# Mutating a nanobody against a Pseudomonas acyl carrier protein

The target is a putative acyl carrier protein from Pseudomonas: MNASVAQTCIESKVIALLSGYFPTSQGKIGRCSRLVEDLNVDSVDVVEIIIMLDEAFNVDLPPYQVEAWNSVSDIIHSVAAARGA

The starting nanobody, numbered sequentially along its chain, is: QVQLVESGGGLVQVGGSLRLSCVVSGSVSDTYSIGWYRQAPGKRREMVADILRRGRLLYAGSVKGRFTISRDNAKKTSYLQMNNVKPEDTGVYYCRLFDKKRYWGQGTQVTVSS

Computed backbone of the complex, before any changes:
């Protein structure tokens, strides 16, 4: 699977997981959605997201990447990097 | 259904130690995550420590080196060993379990006195 196709699969699955986690009243989630400003993510939500990603992708996300998350795009990149390693 | 019962909270002097326990009852898989969260008055609930389903340990930066999370699968119990406690550790401590759904305990109060 080339990098472009692998990234699209990861992006779609991450967005699906997050959409199932957050209430539908928050509108449509995309890669540009901001975690705090758009999704009202707190420290509990971050751990929930890590657990969902661990289960879905079997990845061990580095703390420095998680600490730097601002948008859904950052999450997608973290998962892609962990899968590629 | 899953229930979580915390115990071990109370008063502790600055610099002292306290051990919290969380007993899990009900049907859970072999690969659940379990952790400890806390909420101080007027603040949002924050992660303290968590054991992910593959065994990775997560700690808040403010507690690294002072707190240790562990679990005893035979007893279905998670422990939070709190050493060298500080006034900012005061709050209600909640046990949380994730096994396809999240489950919360009712919390146990920890108060650090000077």
């Amino acid at each position: 699977m080339n990098a472009s196709v692998a990234q699209t699969c990861i992006e779609s699955k991450v967005i699906a997981l997050l959409s199932g986690y957050f209430p539908t009243s928050q509108g449509k989630i995309g890669r540009c959605s901001r975690l705090v400003e758009d999704l009202n993510v707190d420290s509990v939500d971050v751990v929930e997201i890590i657990i969902m990603l661990d289960e879905a992708f079997n990845v061990d996300l580095p703390p420095y990447q998680v600490e730097a998350w601002n948008s859904v795009s950052d999450i997608i990149h973290s998962v892609a990097a962990a899968r590629g390693a | 259904q899953v229930q979580l019962v915390e115990s071990g909270g109370g008063l502790v002097q600055v610099g002292g130690s306290l051990r919290l326990s969380c007993v899990v009852s009900g049907s859970v898989s072999d690969t659940y995550s379990i952790g400890w969260y806390r909420q101080a008055p007027g603040k949002r609930r924050e992660m303290v420590a968590d054991i992910l389903r593959r065994g990775r340990l997560l700690y808040a930066g403010s507690v690294k080196g002072r707190f240790t999370i562990s679990r005893d699968n035979a007893k279905k119990t998670s422990y939070l060993q709190m050493n060298n406690v500080k006034p900012e550790d005061t709050g209600v401590y909640y046990c949380r379990l994730f096994d396809k759904k999240r489950y919360w305990g009712q919390g146990t109060q920890v108060t650090v006195s000077s």

All structures and effects described here come from computed predictions of the interface, not from measurements.

## The CDR2 and CDR3 loops

What do Arg54→Asn in the nanobody's CDR2 and Lys100→Arg in its CDR3 do?

Result: Predicted binding is weaker than for the template, the best design so far, which here is the starting nanobody. One positive charge is removed and another reshaped, but neither design has a reliable placement on the target, so contacts cannot explain the difference.

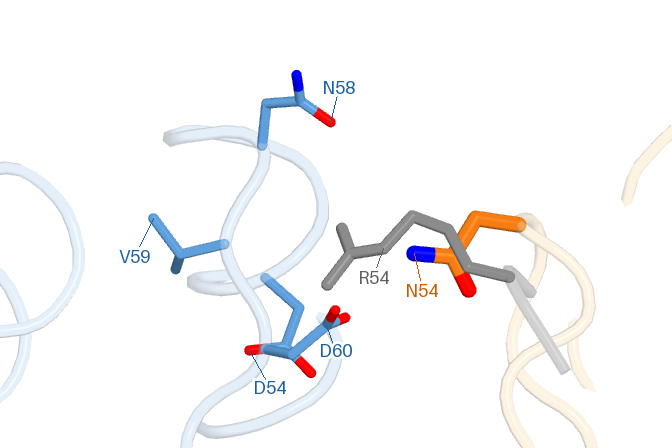
Arg54→Asn is shown with the old side chain in gray, the new one in orange, and target Asp54, Asn58, Val59 and Asp60 in blue. The close-ups each come from a single predicted structure, whose polar contacts are dashed; some don't hold up in repeat predictions, and the text doesn't count them.

How does Leu58→Asp in CDR2 fare with Arg96→Ser in CDR3?

Result: Predicted affinity decreases. Both mutations make the binder more negative, which may suit this acidic target poorly, although the mutant's position is too uncertain to tell.

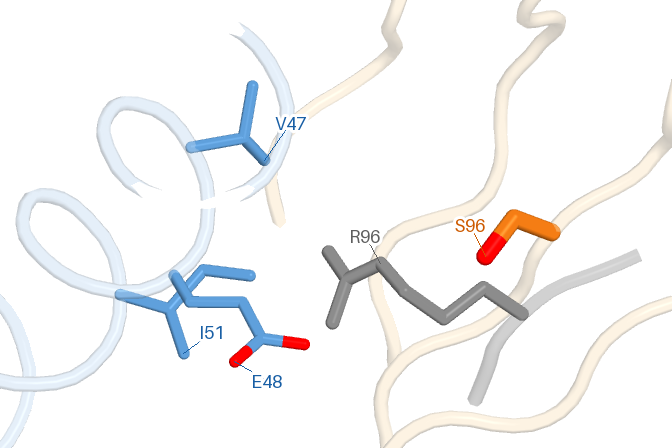
Arg96→Ser is shown with target Val47, Glu48 and Ile51.

What about Leu58→Val together with Phe98→Lys in CDR3?

Result: The pair is computed to be unfavorable. One hydrophobic side chain shrinks and an aromatic ring gives way to a flexible, charged chain, with no clear binding mode emerging.

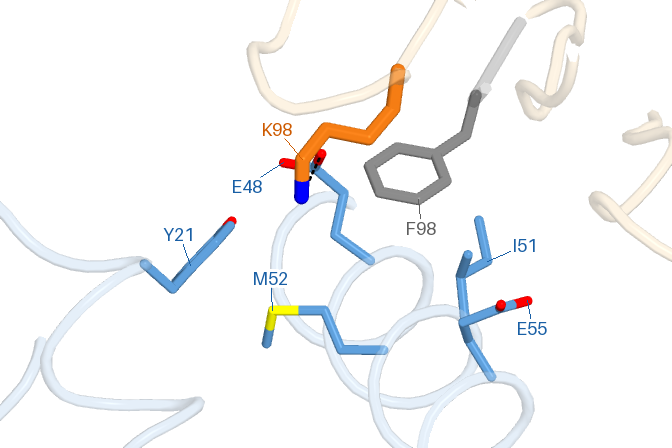
Phe98→Lys appears with target Tyr21, Glu48, Ile51, Met52 and Glu55.

What happens with Leu58→Pro and Phe98→Pro?

Result: Predicted affinity is lower. Proline restricts the backbone and lacks an amide hydrogen, so it could distort either loop, but there are no trustworthy contacts to check.

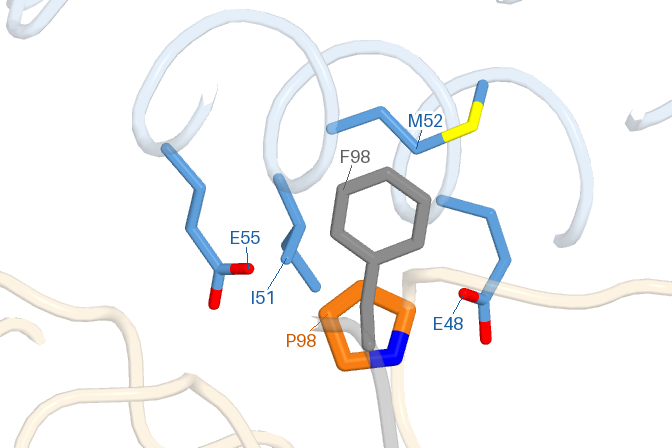
Phe98→Pro is shown near target Glu48, Ile51, Met52 and Glu55, with the old binder overlaid on the new pose.

How do Arg96→Pro and Lys100→Arg, both in CDR3, compare with the template?

Result: They are predicted to be damaging. Position 100 stays positive while position 96 loses its charge and backbone freedom, and the binder's placement remains unresolved.

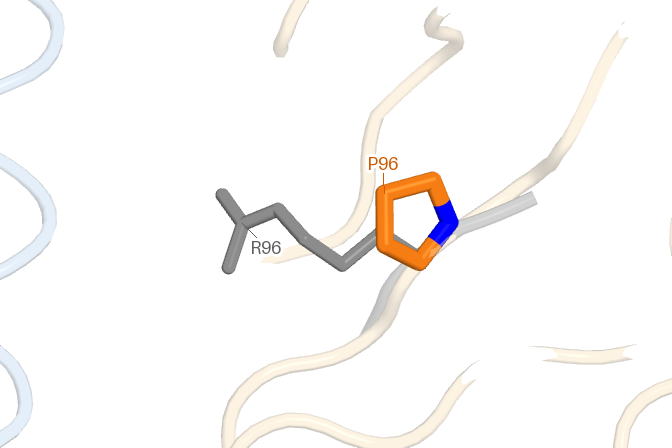
Arg96→Pro is shown in an overlay, with no target residue close enough to draw.

What does Asp50→Arg in CDR2 do alone?

Result: Predicted binding is weaker, and no dependable complex forms in the model. Reversing this charge might seem to suit an acidic target, but extra positive charge is apparently not enough.

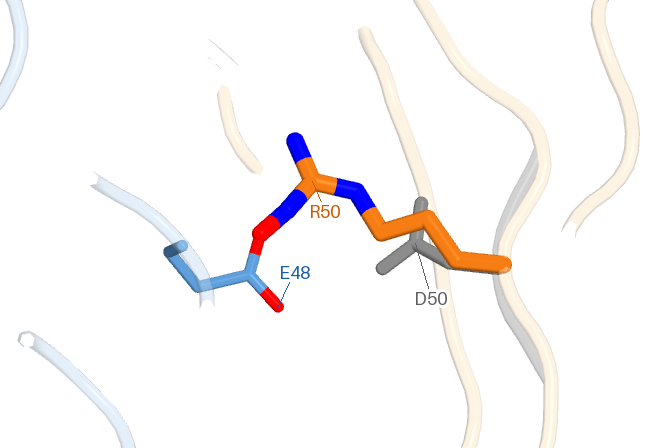
Asp50→Arg is overlaid beside target Glu48.

What follows from Arg56→Lys and Leu58→Pro in CDR2?

Result: Predicted affinity decreases. Lysine keeps the charge with fewer hydrogen-bond donors, while proline constrains the backbone. Without a settled interface, the cause stays open.

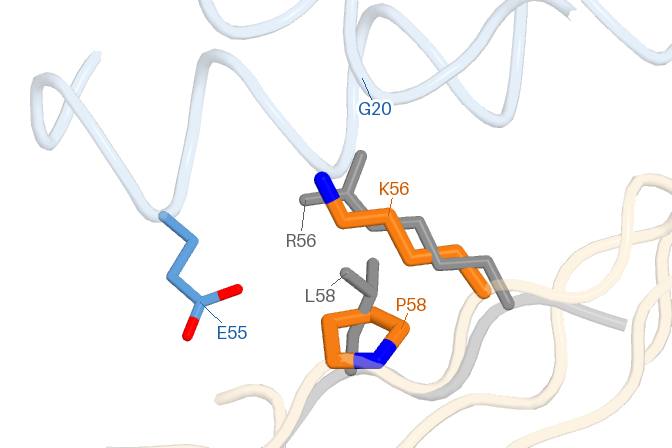
Arg56→Lys and Leu58→Pro are overlaid near target Gly20 and Glu55.

How does a mutant with Arg54→Ile and Arg96→Val fare?

Result: It is computed to be unfavorable. Two long, positive side chains become branched hydrocarbons, and neither finds a well-defined partner on the target.

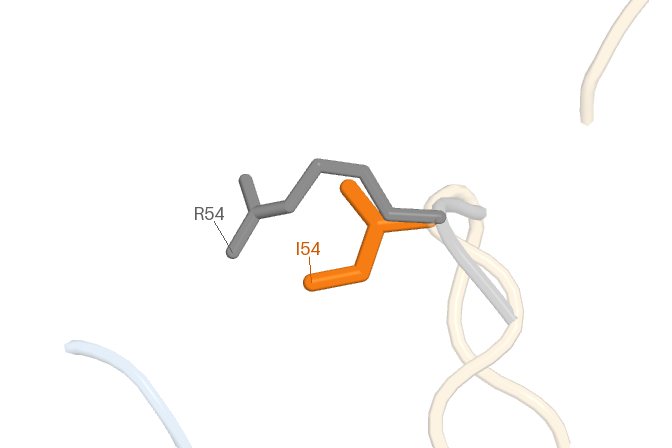
An overlay shows Arg54→Ile, with no target residue near enough to include.

What is the effect of Arg54→Met with Leu58→Pro?

Result: Predicted affinity is lower, with the binding geometry still uncertain. Methionine keeps much of arginine's reach without its charge. Pro58 recurs in unfavorable mutants, but always beside another mutation, so its own effect is unknown.

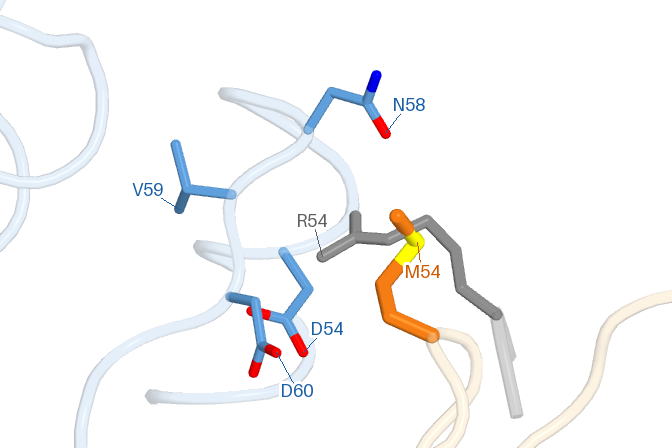
Arg54→Met is shown with target Asp54, Asn58, Val59 and Asp60.

What do Arg54→Tyr and Arg96→Gln bring?

Result: The combination is predicted to be damaging. Both new side chains are neutral and able to hydrogen-bond, but no particular bond can be assigned with confidence.

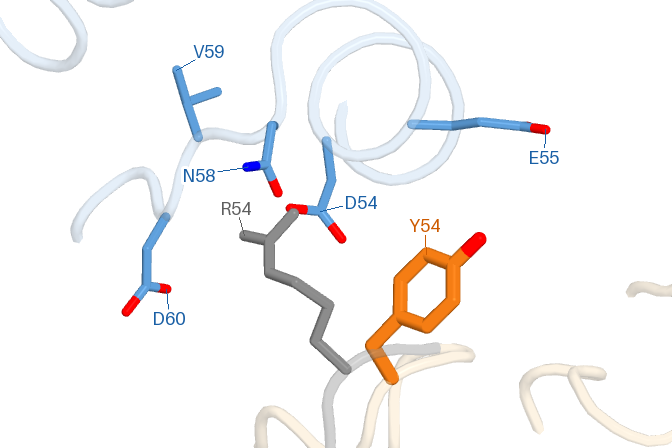
Arg54→Tyr appears with target Asp54, Glu55, Asn58, Val59 and Asp60.

How about Arg56→Tyr with Arg96→Asp?

Result: Predicted binding is weaker. Losing two positive charges and adding a negative one may reduce attraction to the target, an inference from sequence alone because the placement is unreliable.

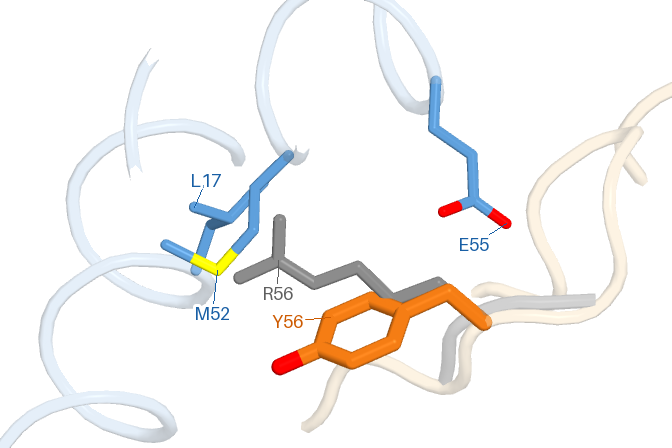
Arg56→Tyr is overlaid near target Leu17, Met52 and Glu55.

What if Arg54→Tyr is paired with Lys100→Asn?

Result: Predicted affinity decreases. Each loop gives up a positive charge, and the aromatic ring again comes without a definite binding site.

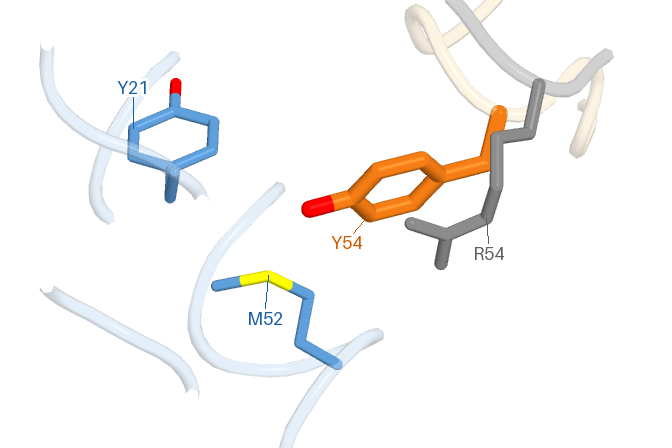
Arg54→Tyr is overlaid beside target Tyr21 and Met52.

## The middle of CDR2

What happens with Arg54→Trp and Arg56→Glu?

Result: This mutant is computed to be unfavorable, so the starting nanobody remains the template. A large indole ring and a carboxylate replace two arginines without yielding contacts that can be trusted.

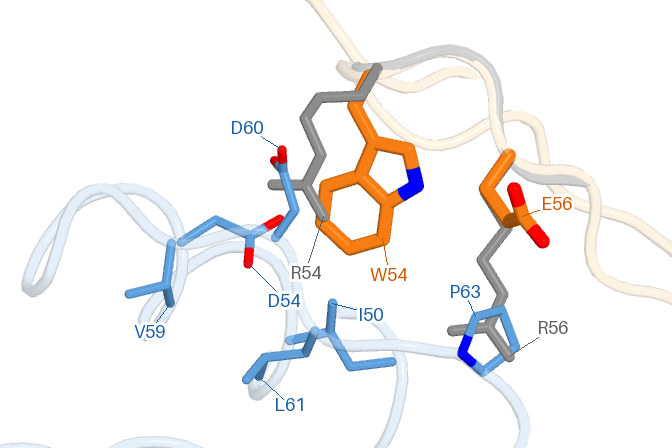
Arg54→Trp and Arg56→Glu are overlaid near target Ile50, Asp54, Val59, Asp60, Leu61 and Pro63.

What happens with Arg54→Trp and Arg56→Asp?

Result: Predicted binding is much stronger, and this mutant becomes the template. The binder now takes a well-defined position. Its Trp54 lies against target Asp54, Asn58, Val59 and Asp60, with hydrogen bonds to target Asp54 and the backbone of Val59. An indole offers both a broad surface and a hydrogen-bond donor, which plausibly suits this junction of helix and loop.

Binder Asp56 rests against target Pro63, despite the like charge of target Asp60 nearby. The preceding mutant differs only by one extra methylene at position 56, so Trp54 does not ensure the gain, and the choice of acid matters. The shorter one may fit more easily here.

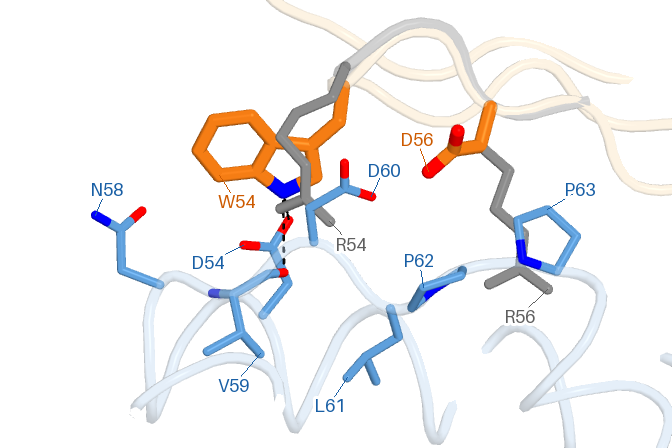
Arg54→Trp and Arg56→Asp are overlaid near target Asp54 and the stretch from Asn58 to Pro63.

What does Leu52→Met do to this template?

Result: Predicted affinity is far lower, and Leu52 stays. The leucine sits against target Ile50, whereas with methionine the whole binder loses its defined placement. Both residues are hydrophobic, which suggests that leucine's compact, branched shape is what matters.

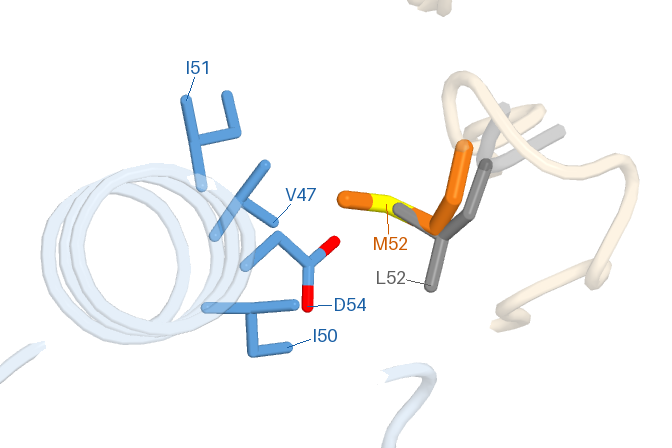
Leu52→Met is shown with target Val47, Ile50, Ile51 and Asp54.

## CDR3 and CDR1 along the target helix

How does Arg96→Gly fare?

Result: It is predicted to be advantageous and joins the template. Binder Arg96 forms a salt bridge with target Glu48, while glycine makes no consistent contact. Binder Trp54 also loses its packing against target Asn58 and Val59. These losses do not explain the gain, though glycine might relieve crowding or let CDR3 settle differently. The earlier replacements at position 96 come with second mutations and a different template, so they do not test that idea.

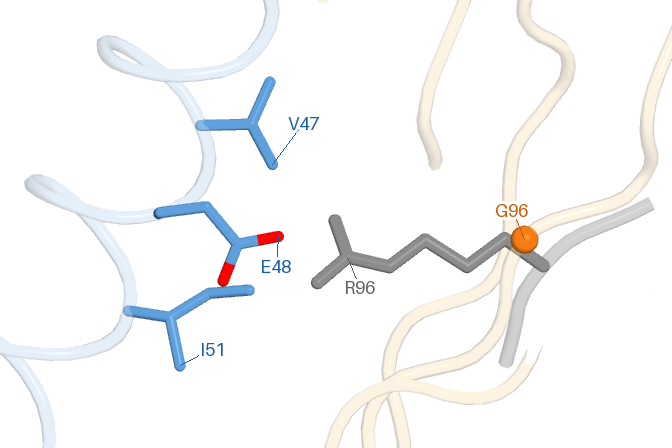
Arg96→Gly appears with target Val47, Glu48 and Ile51.

What do Ser33→Glu in CDR1 and Phe98→Tyr in CDR3 do?

Result: Predicted affinity increases, and both mutations are carried forward. Binder Ser33 only grazes target Ile51, whereas the longer Glu33 packs against it, presumably through its methylene groups. Binder Tyr98 keeps phenylalanine's contact with Ile51 and adds packing and a hydrogen bond to target Glu55. A ring tipped with a hydroxyl seems well matched to a hydrophobic residue bordered by an acid, but the two mutations' contributions cannot be separated.

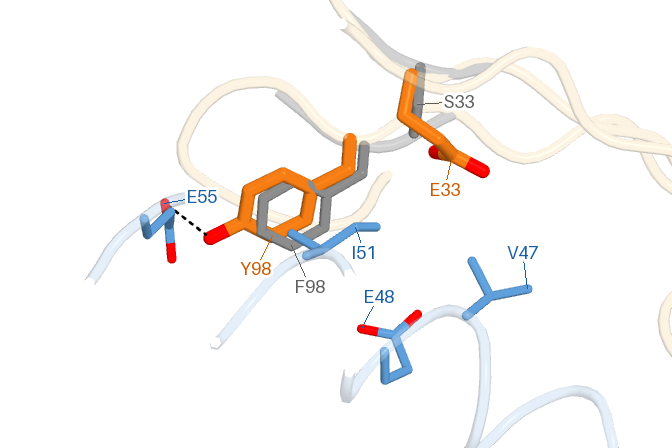
Phe98→Tyr and Ser33→Glu are shown with target Val47, Glu48, Ile51 and Glu55.

## The target loop and its adjoining helix

What is the effect of Asp56→Lys with Leu58→Gln?

Result: Predicted binding is much weaker, so the template is unchanged. Binder Lys56 replaces the like-charge pairing with a salt bridge to target Asp60, hydrogen-bonds to the backbone of target Leu61 and keeps the contact with Pro63. However, binder Gln58 gives up leucine's packing against Pro63 and only brushes target Val47, Ile50 and Val66.

Other contacts shift too. Binder Arg44 gains a hydrogen bond to target Asn40, and binder Arg53 moves against target Glu55 but loses its hydrogen bond to Asn58. Binder Trp54 no longer packs against target Asp54, and binder Tyr98 loses its hydrogen bond to Glu55. The scattered losses may outweigh the new salt bridge, though neither mutation can be blamed alone.

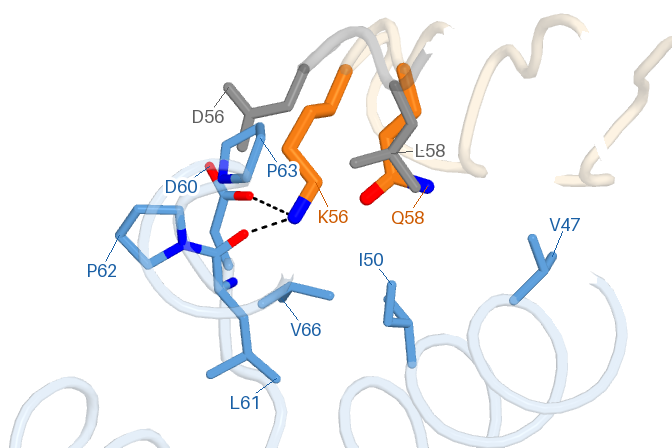
Asp56→Lys and Leu58→Gln appear with target Val47, Ile50, Asp60, Leu61, Pro62, Pro63 and Val66.

How do Trp54→Asn and Tyr98→Leu compare with the template?

Result: They are computed to be highly unfavorable, and neither is kept. The binder no longer has a credible position on the target. Asparagine probably cannot cover the surface that tryptophan spans between target Asp54 and Asp60, and leucine has no hydroxyl to offer target Glu55. Either loss, or both, could be responsible.

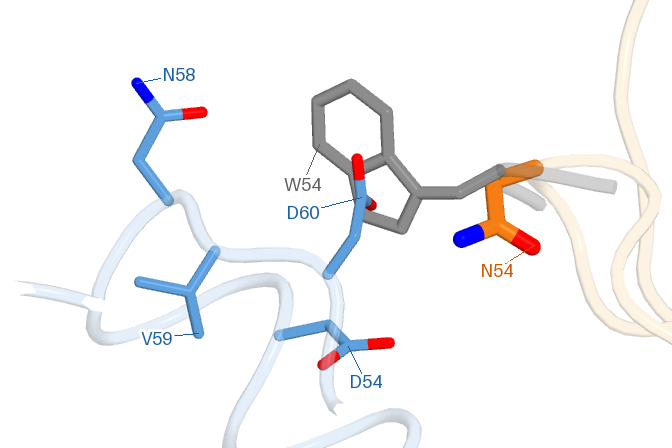
Trp54→Asn is shown with target Asp54, Asn58, Val59 and Asp60.

## The whole interface

The best design carries Ser33→Glu, Arg54→Trp, Arg56→Asp, Arg96→Gly and Phe98→Tyr. Its interface is confidently modelled, and its predicted binding is much stronger than the starting nanobody's.

Its sequence is: QVQLVESGGGLVQVGGSLRLSCVVSGSVSDTYEIGWYRQAPGKRREMVADILRWGDLLYAGSVKGRFTISRDNAKKTSYLQMNNVKPEDTGVYYCGLYDKKRYWGQGTQVTVSS

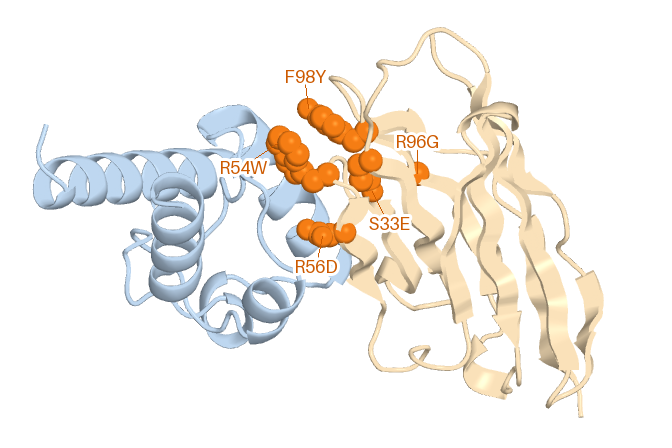
The complex shows the target in pale blue and the binder in pale orange, with side chains that differ from the start as orange spheres.

What does this target want from a binder?

The predictions favor close packing on its hydrophobic residues, with polar partners for the acids around them. In CDR2, that means a branched Leu52 against target Ile50, a broad, hydrogen-bonding Trp54 where helix meets loop, and a short Asp56 with a hydrophobic Leu58 at target Pro63. Around target Ile51 and Glu55, they favor the binder pair Glu33 and Tyr98, along with glycine over arginine at position 96.

Unchanged residues complete the modelled interface. Framework Tyr37 and Arg45 cover target Val44, and framework Met47 meets target Ser43 and Val47. Binder Arg44, Arg53, Lys64 and Arg102 form salt bridges with target Asp42, Asp54, Glu67 and Glu48, respectively.

The predictions disfavor methionine at binder position 52, glutamate at 56 beside Trp54, Lys56 paired with Gln58, and replacing the rings at 54 and 98 together. Although the target is acidic, they favor preserving the fit of these side chains over adding a salt bridge at its expense.